Student: What is the starting design, and how does it sit on its target?

Tutor: It is an 85-residue minibinder against a DUF2493 domain-containing protein from Macrococcus.

Target sequence: MALTLSDVSLIEKALDQLVKLMSLKHPCIEDIVIGCQRKPEDYAVALSIKEAWEQRGGFNSEGGTVLDIVCWNEQSSSFNKYCSRIARHHPDAFVVVGMTAGFKEINRRLHKCSELTAEQTYVLGNRDGSLDSLFFHQLTGVSWTGEAWRMSQLQTIT

Starting binder: SREKIRKVFEDMLEDIKKIAKGNPELEKLVEELRPLLEEALKEGKSAKEIMRILFDYAEAKGKKADPEAWEKIAAAFHAAKERLQ

The predicted pose of the binder on its target:
Amino acid sequence: MALTLSDVSLIEKALDQLVKLMSLKHPCIEDIVIGCQRKPEDYAVALSIKEAWEQRGGFNSEGGTVLDIVCWNEQSSSFNKYCSRIARHHPDAFVVVGMTAGFKEINRRLHKCSELTAEQTYVLGNRDGSLDSLFFHQLTGVSWTGEAWRMSQLQTIT
Amino acid sequence: SREKIRKVFEDMLEDIKKIAKGNPELEKLVEELRPLLEEALKEGKSAKEIMRILFDYAEAKGKKADPEAWEKIAAAFHAAKERLQ
Repeated sequence: MALTLSDVSLIEKALDQLVKLMSLKHPCIEDIVIGCQRKPEDYAVALSIKEAWEQRGGFNSEGGTVLDIVCWNEQSSSFNKYCSRIARHHPDAFVVVGMTAGFKEINRRLHKCSELTAEQTYVLGNRDGSLDSLFFHQLTGVSWTGEAWRMSQLQTIT
Repeated sequence: SREKIRKVFEDMLEDIKKIAKGNPELEKLVEELRPLLEEALKEGKSAKEIMRILFDYAEAKGKKADPEAWEKIAAAFHAAKERLQ
């Protein structure tokens, strides 16, 4: 049975685990940017992340801030504008809906134009071993079923 | 209060010092964290700002040095966070 991105009730465990993972990784995450591809179901997930973070994220678990939700066209000829939009907010973390090719391009560029690292980037969605791990060192996430994962260098090479 | 902020972070550094005992890189890390705390307190930084300064420094230096001890060090930071609520 495949979990759909639009079924928020099925991802509540994953949302809870995502907020927990972020809080365990760094005690001071408060201001975040959320990113997703430009699809209605992915945006609905981004809104669910926003709601969870605003309710129980942040420094004292009293609610964090979502500075922006950046939605990109996967077919874009350049991802620089999306990276600039993310970076100018100076967020404590970048949270992404799914491991898409567009995310790969954005993640590669963010290292060049911001202080964000793979350790400050969090994925809600399944780990995709087909993506190039050279740019995803130490990337972590939570699967749609709520299981935490981490990307290693060797998984995408083999 | 500023007095509570100082006490919470000083207690945290003492806990980290106990965790670091016997590991020269971690012992050096603790000695590097003390002046960062003092400077941040002198500058009037908030508890959140102090936590960010100390945690970011400790993670950059300590996580690779001893991953098992790092878990305990990170727990000390989170315990301090809870005391500041």

Binder helices 3 and 4 cover target residues Ser23 to Glu30, where a helix runs into a loop, and a second loop around Phe59. The binder's Met51 and Phe55 supply nonpolar packing, while its Lys48, Arg52, Asp56, His78 and Lys81 add polar contacts. All structures and outcomes here are computed, and none has experimental support.

Student: What do H78N and L84V do together in helix 4?

Tutor: The modelled interface improves. Binder His78 hydrogen-bonds to the backbone of target Ser23 and Leu24 and touches Leu24 and Pro27; the smaller Asn78 keeps only the Leu24 packing. Val84 meets target Phe59, whereas Leu84 had no steady contact, and binder Gln85 shifts its backbone hydrogen bond from target Asn60 to Phe59. Neither swap can take the credit alone. Both carry forward in the parent, the best design so far.

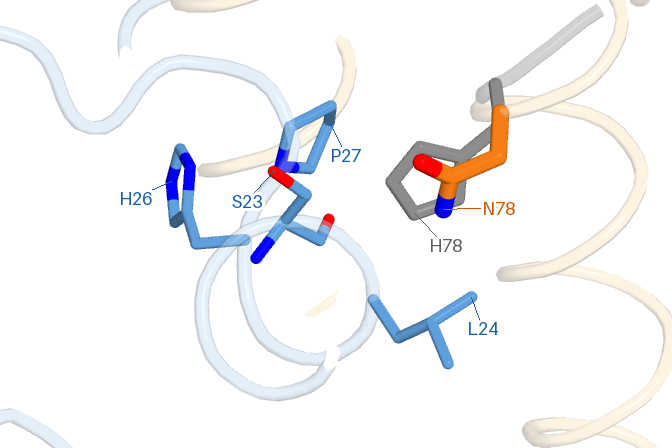
H78N beside target Ser23, Leu24, His26 and Pro27, with the old side chain gray, the new one orange and target residues blue. Only one of the repeated predictions is pictured each time, with dashes for its possible hydrogen bonds; a bond that most other predictions lack is treated as absent in the text.

Student: And K63E, in helix 3?

Tutor: Predicted affinity rises. Binder Lys63 forms a salt bridge with target Glu119 but also lies near the positive Lys25. Glu63 has no steady target contact, so relief from repulsion may outweigh the lost bridge. This design becomes the parent.

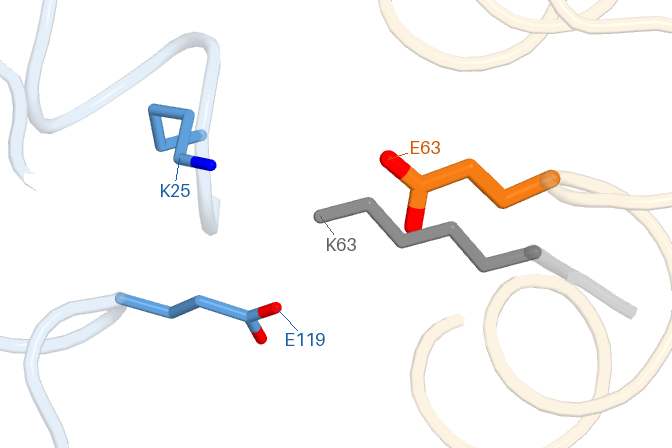
K63E with target Lys25 and Glu119.

Student: How about A74L with K81V, both in helix 4?

Tutor: That is a large predicted loss, and the binder cannot be placed with confidence. In the parent, Ala74 only grazes target Leu24, but Lys81 hydrogen-bonds to target Ser23 and the backbone of Pro27 and Gly58, while lying against Pro27 and Phe59. Valine's side chain cannot make those bonds, though the larger Leu74 may share the blame.

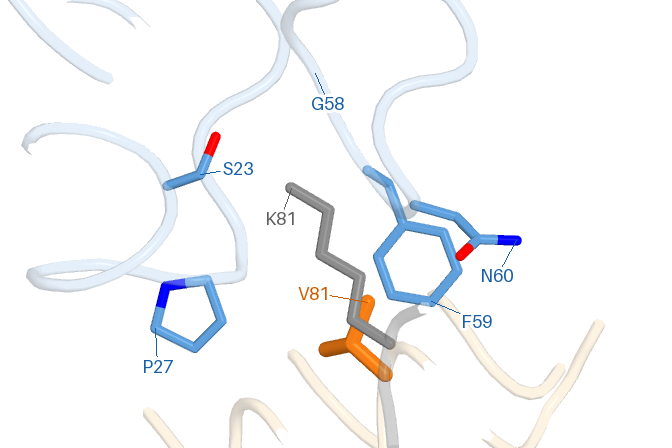
K81V with target Ser23, Pro27, Gly58, Phe59 and Asn60.

Student: What happens with F55H?

Tutor: The modelled interface deteriorates sharply, leaving no reliable pose. Phe55, in binder helix 3, rests on target His26 and Pro27. Histidine is aromatic too, but smaller and more polar, so it probably covers that surface less well.

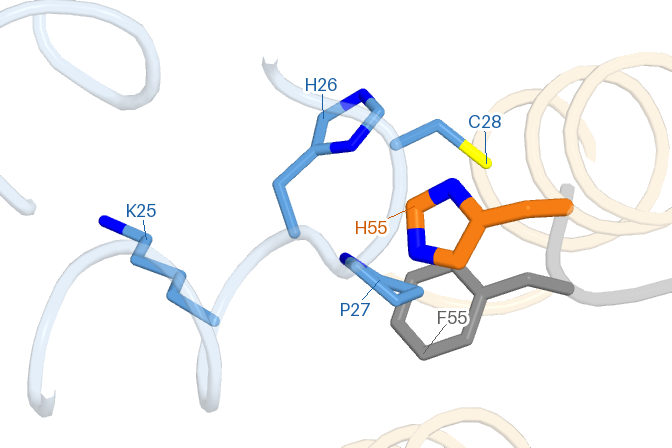
F55H with target Lys25, His26, Pro27 and Cys28.

Student: What about K81M and V84T?

Tutor: The pair is far inferior by the score, with an uncertain binding mode. Methionine resembles lysine in length but lacks the amino group that bonds to target Ser23, Pro27 and Gly58. Threonine keeps valine's shape but puts a hydroxyl where the binder meets target Phe59. Either could be responsible.

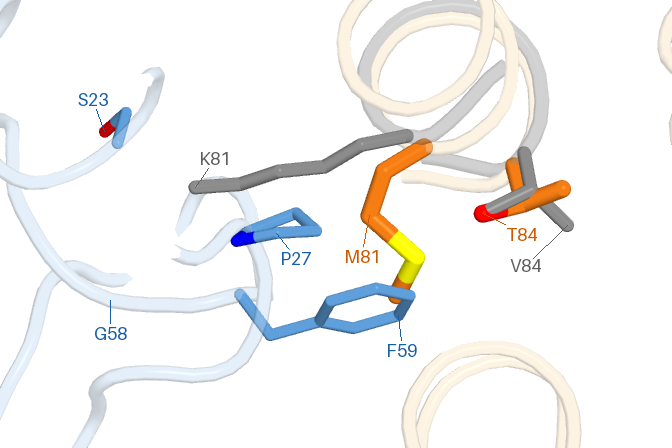
K81M and V84T laid onto the parent's pose, with target Ser23, Pro27, Gly58 and Phe59.

Student: And M51Y in helix 3, with A76V in helix 4?

Tutor: Predicted affinity falls steeply, and no convincing pose emerges. The binder's flexible Met51 fits against target Pro27, Cys28 and Phe59, where a rigid tyrosine ring may be hard to accommodate. Ala76 has no steady target contact, but valine is less suited to a helix and could contribute.

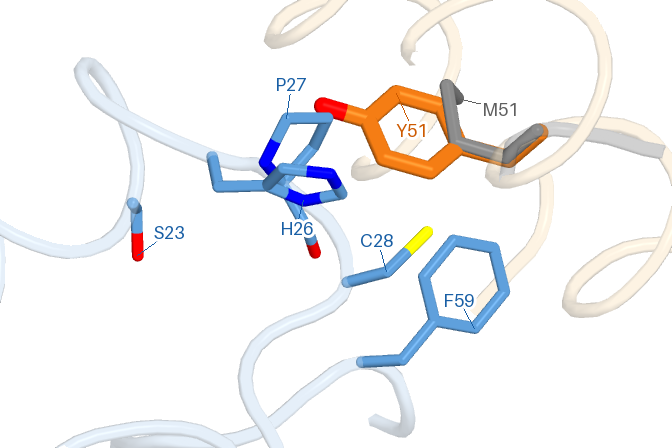
M51Y and A76V laid onto the parent's pose, with target Ser23, His26, Pro27, Cys28 and Phe59.

Student: F77Y adds a hydroxyl in helix 4. How does it fare?

Tutor: It is predicted to be strongly deleterious, with no dependable placement. Binder Phe77 only brushes target Pro27, so its contacts do not explain this. Perhaps the ring supports the binder's own packing.

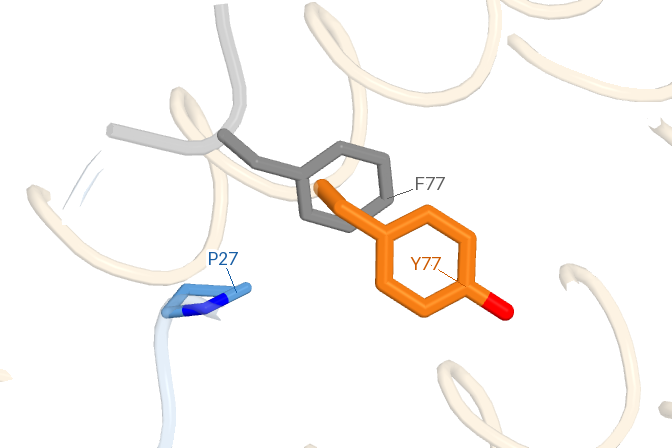
F77Y with target Pro27.

Student: What does M51L do?

Tutor: It brings a large predicted loss, and the pose becomes uncertain. Leucine is hydrophobic like methionine, but shorter and branched. The surface formed by target Pro27, Cys28 and Phe59 seems to need a slender, adaptable chain, which would also fit the tyrosine result.

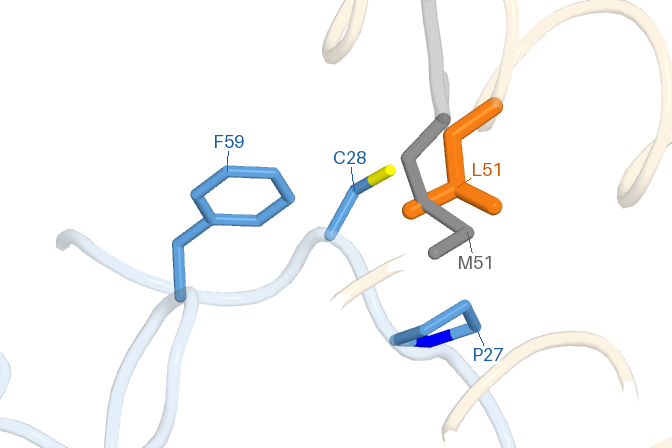
M51L with target Pro27, Cys28 and Phe59.

Student: And K48L, in helix 3?

Tutor: The modelled interface deteriorates badly, without a trustworthy pose. Binder Lys48 lays its hydrocarbon stem on target Cys28 and Phe59 and forms a salt bridge with Glu30. Leucine could offer packing, but not the charge.

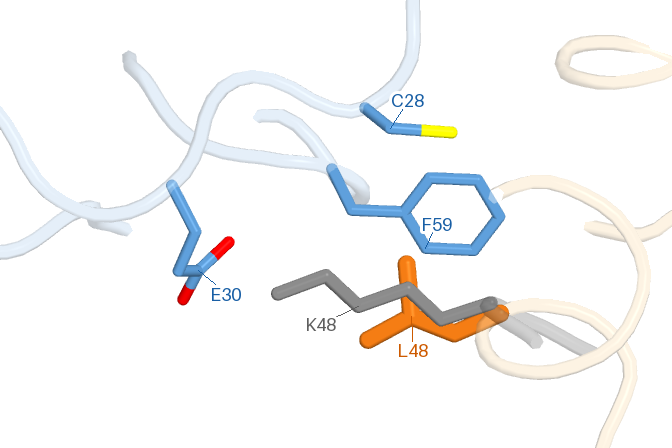
K48L with target Cys28, Glu30 and Phe59.

Student: What comes of A74V?

Tutor: Predicted affinity falls, though a pose survives. Binder Val74 grazes target Pro27 as well as the Leu24 that alanine touched. Elsewhere, binder Met51 loses its packing on Pro27, and binder Asp56 and Gln85 lose their hydrogen bonds to target His26 and Phe59. Extra bulk may nudge the binder out of position, so the parent keeps alanine.

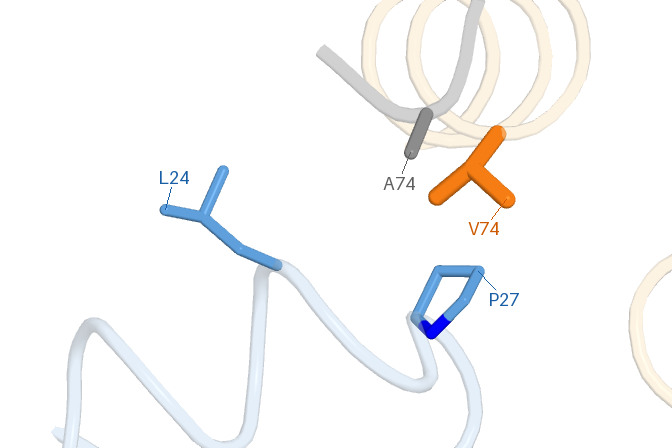
A74V with target Leu24 and Pro27.

Student: How does N78R do?

Tutor: It is far inferior by the score, and its placement is unresolved. In the current parent, Asn78 sits against target Ser23. Arginine is much longer and positively charged, and may not fit so close to the target helix.

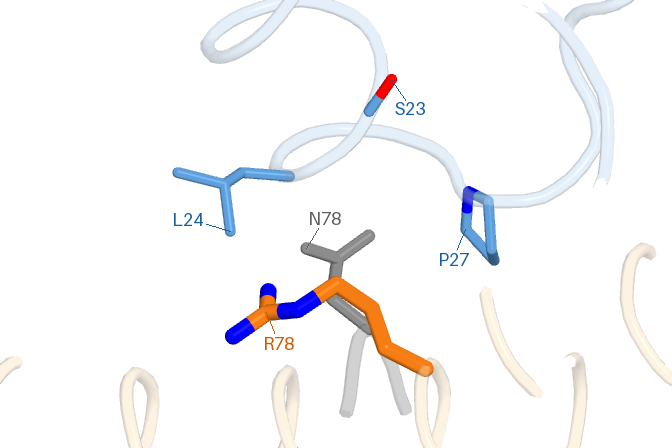
N78R with target Ser23, Leu24 and Pro27.

Student: And K81R together with Q85E?

Tutor: Predicted affinity drops sharply, with no clear pose. Arginine retains the charge of binder Lys81, but its broad tip may not match the same hydrogen-bond partners. Gln85, at the binder's end, touches target Asn60 and bonds to the Phe59 backbone; glutamate adds negative charge and removes a side-chain donor. The two effects cannot be separated.

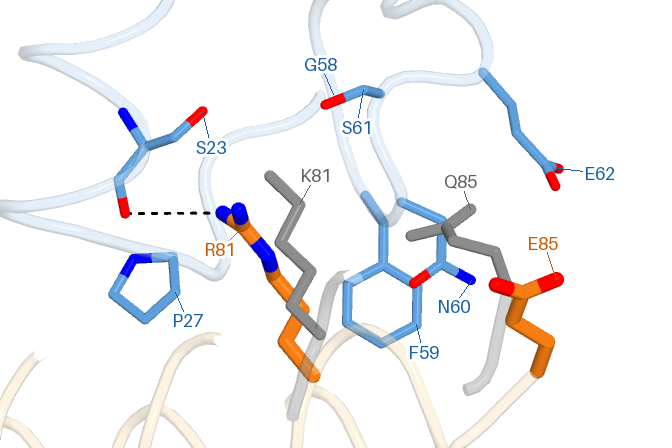
K81R and Q85E with target Ser23, Pro27, Gly58, Phe59, Asn60, Ser61 and Glu62.

Student: What about A47V in helix 3, with F77L?

Tutor: Together they are predicted to be highly deleterious, and the model finds no secure pose. Binder Ala47 lies against target Phe59, where valine might be too bulky. Leu77 removes the ring that brushes target Pro27 and may alter the binder's internal packing. Either could account for it.

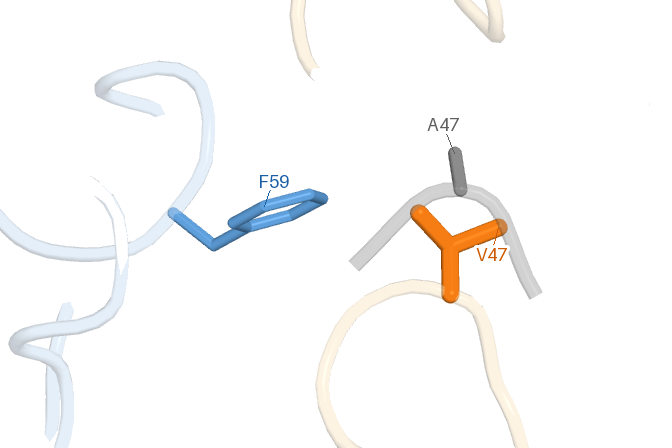
A47V with target Phe59.

Student: What is the result of R52Y, in helix 3?

Tutor: A large predicted loss, with the binding mode left in doubt. Binder Arg52 rests on target Cys28, hydrogen-bonds to its backbone and forms a salt bridge with Asp92. Tyrosine lacks the charge and probably cannot reproduce that bonding geometry.

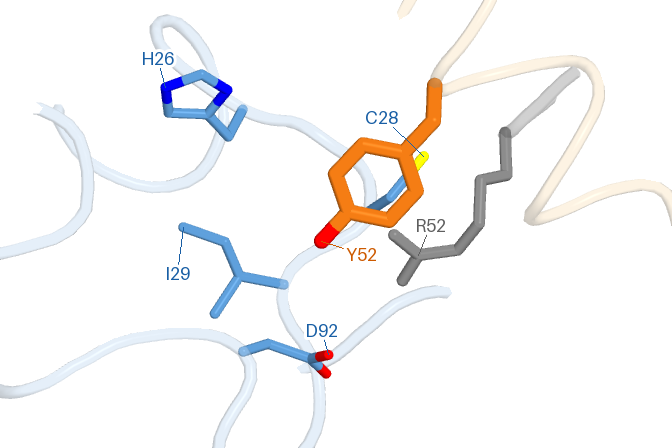
R52Y with target His26, Cys28, Ile29 and Asp92.

Student: And K48F?

Tutor: The modelled interface deteriorates severely, and no firm pose remains. A ring might in principle pack against target Cys28 and Phe59, but like leucine it cannot replace lysine's salt bridge with Glu30.

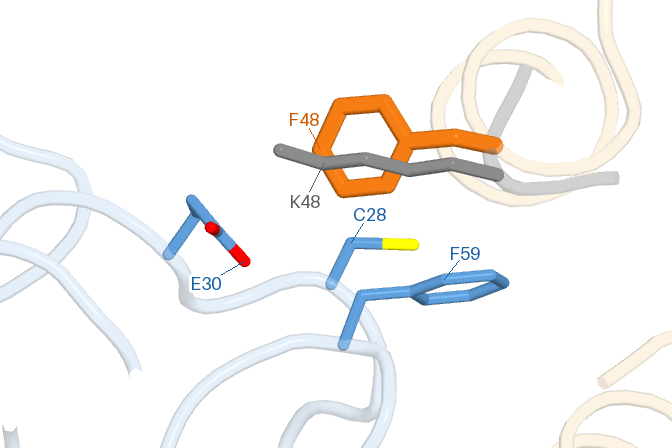
K48F with target Cys28, Glu30 and Phe59.

Student: What about K48H?

Tutor: It too is far inferior by the score and has no reliable placement. Histidine is polar, but shorter than lysine and mostly uncharged at neutral pH. All three replacements suggest that this position needs a positive charge able to reach target Glu30.

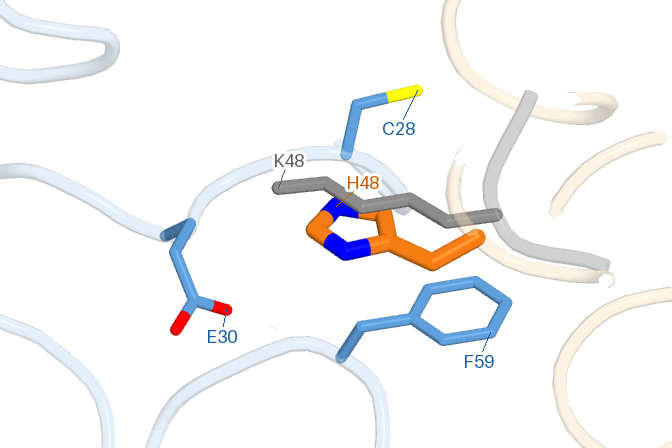
K48H with target Cys28, Glu30 and Phe59.

Student: What does A75Y do in helix 4?

Tutor: It gives a large predicted gain. Binder Ala75 scarcely reaches target Leu24, whereas Tyr75 packs against it, and binder Asn78 gains a hydrogen bond to target Ser23. The ring probably covers a hydrophobic surface that alanine left open. This swap is kept.

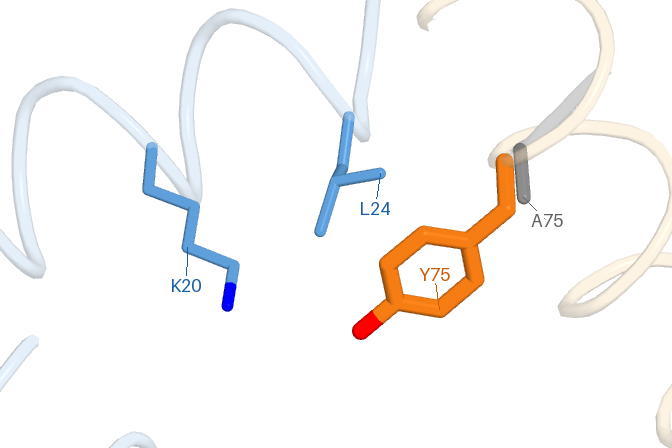
A75Y with target Lys20 and Leu24.

Student: Which design is best overall?

Tutor: That one, carrying K63E, A75Y, H78N and L84V. It is far superior to the start by the score, and its interface is predicted with confidence.

Final binder: SREKIRKVFEDMLEDIKKIAKGNPELEKLVEELRPLLEEALKEGKSAKEIMRILFDYAEAKGEKADPEAWEKIAYAFNAAKERVQ

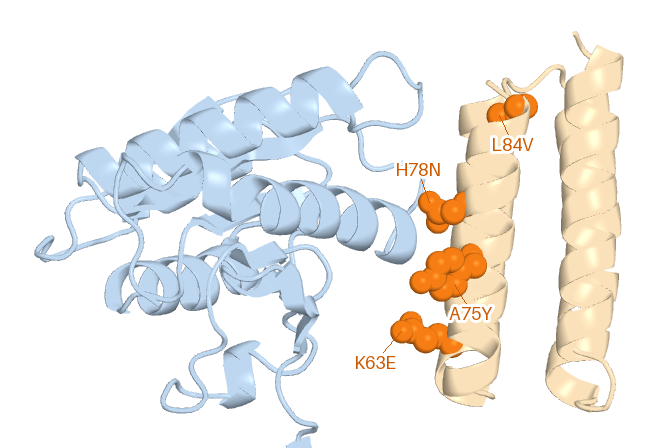
The final complex, with the target pale blue, the binder pale orange and side chains that differ from the start as orange spheres.

Student: So what does this target want from a binder?

Tutor: The predictions favor closely fitted nonpolar packing around target His26, Pro27, Cys28 and Phe59, supplied by the binder's flexible Met51 and aromatic Phe55, with Ala47 and Val84 alongside. Target Leu24 suits a large ring at binder position 75.

They also favor long, positive side chains on the binder: Lys48 for target Glu30, Arg52 for the Cys28 backbone, and probably Lys81 for Ser23 and the loop backbones, though it was only changed in pairs. Binder Asn78, Asp56 and Gln85 supply further hydrogen bonds.

The predictions argue against lysine at binder position 63, extra bulk at 74, arginine at 78 and uncharged replacements at 48 or 52. Even similar-looking swaps at 51, 55 and 77 are best avoided, since each brings a large predicted loss.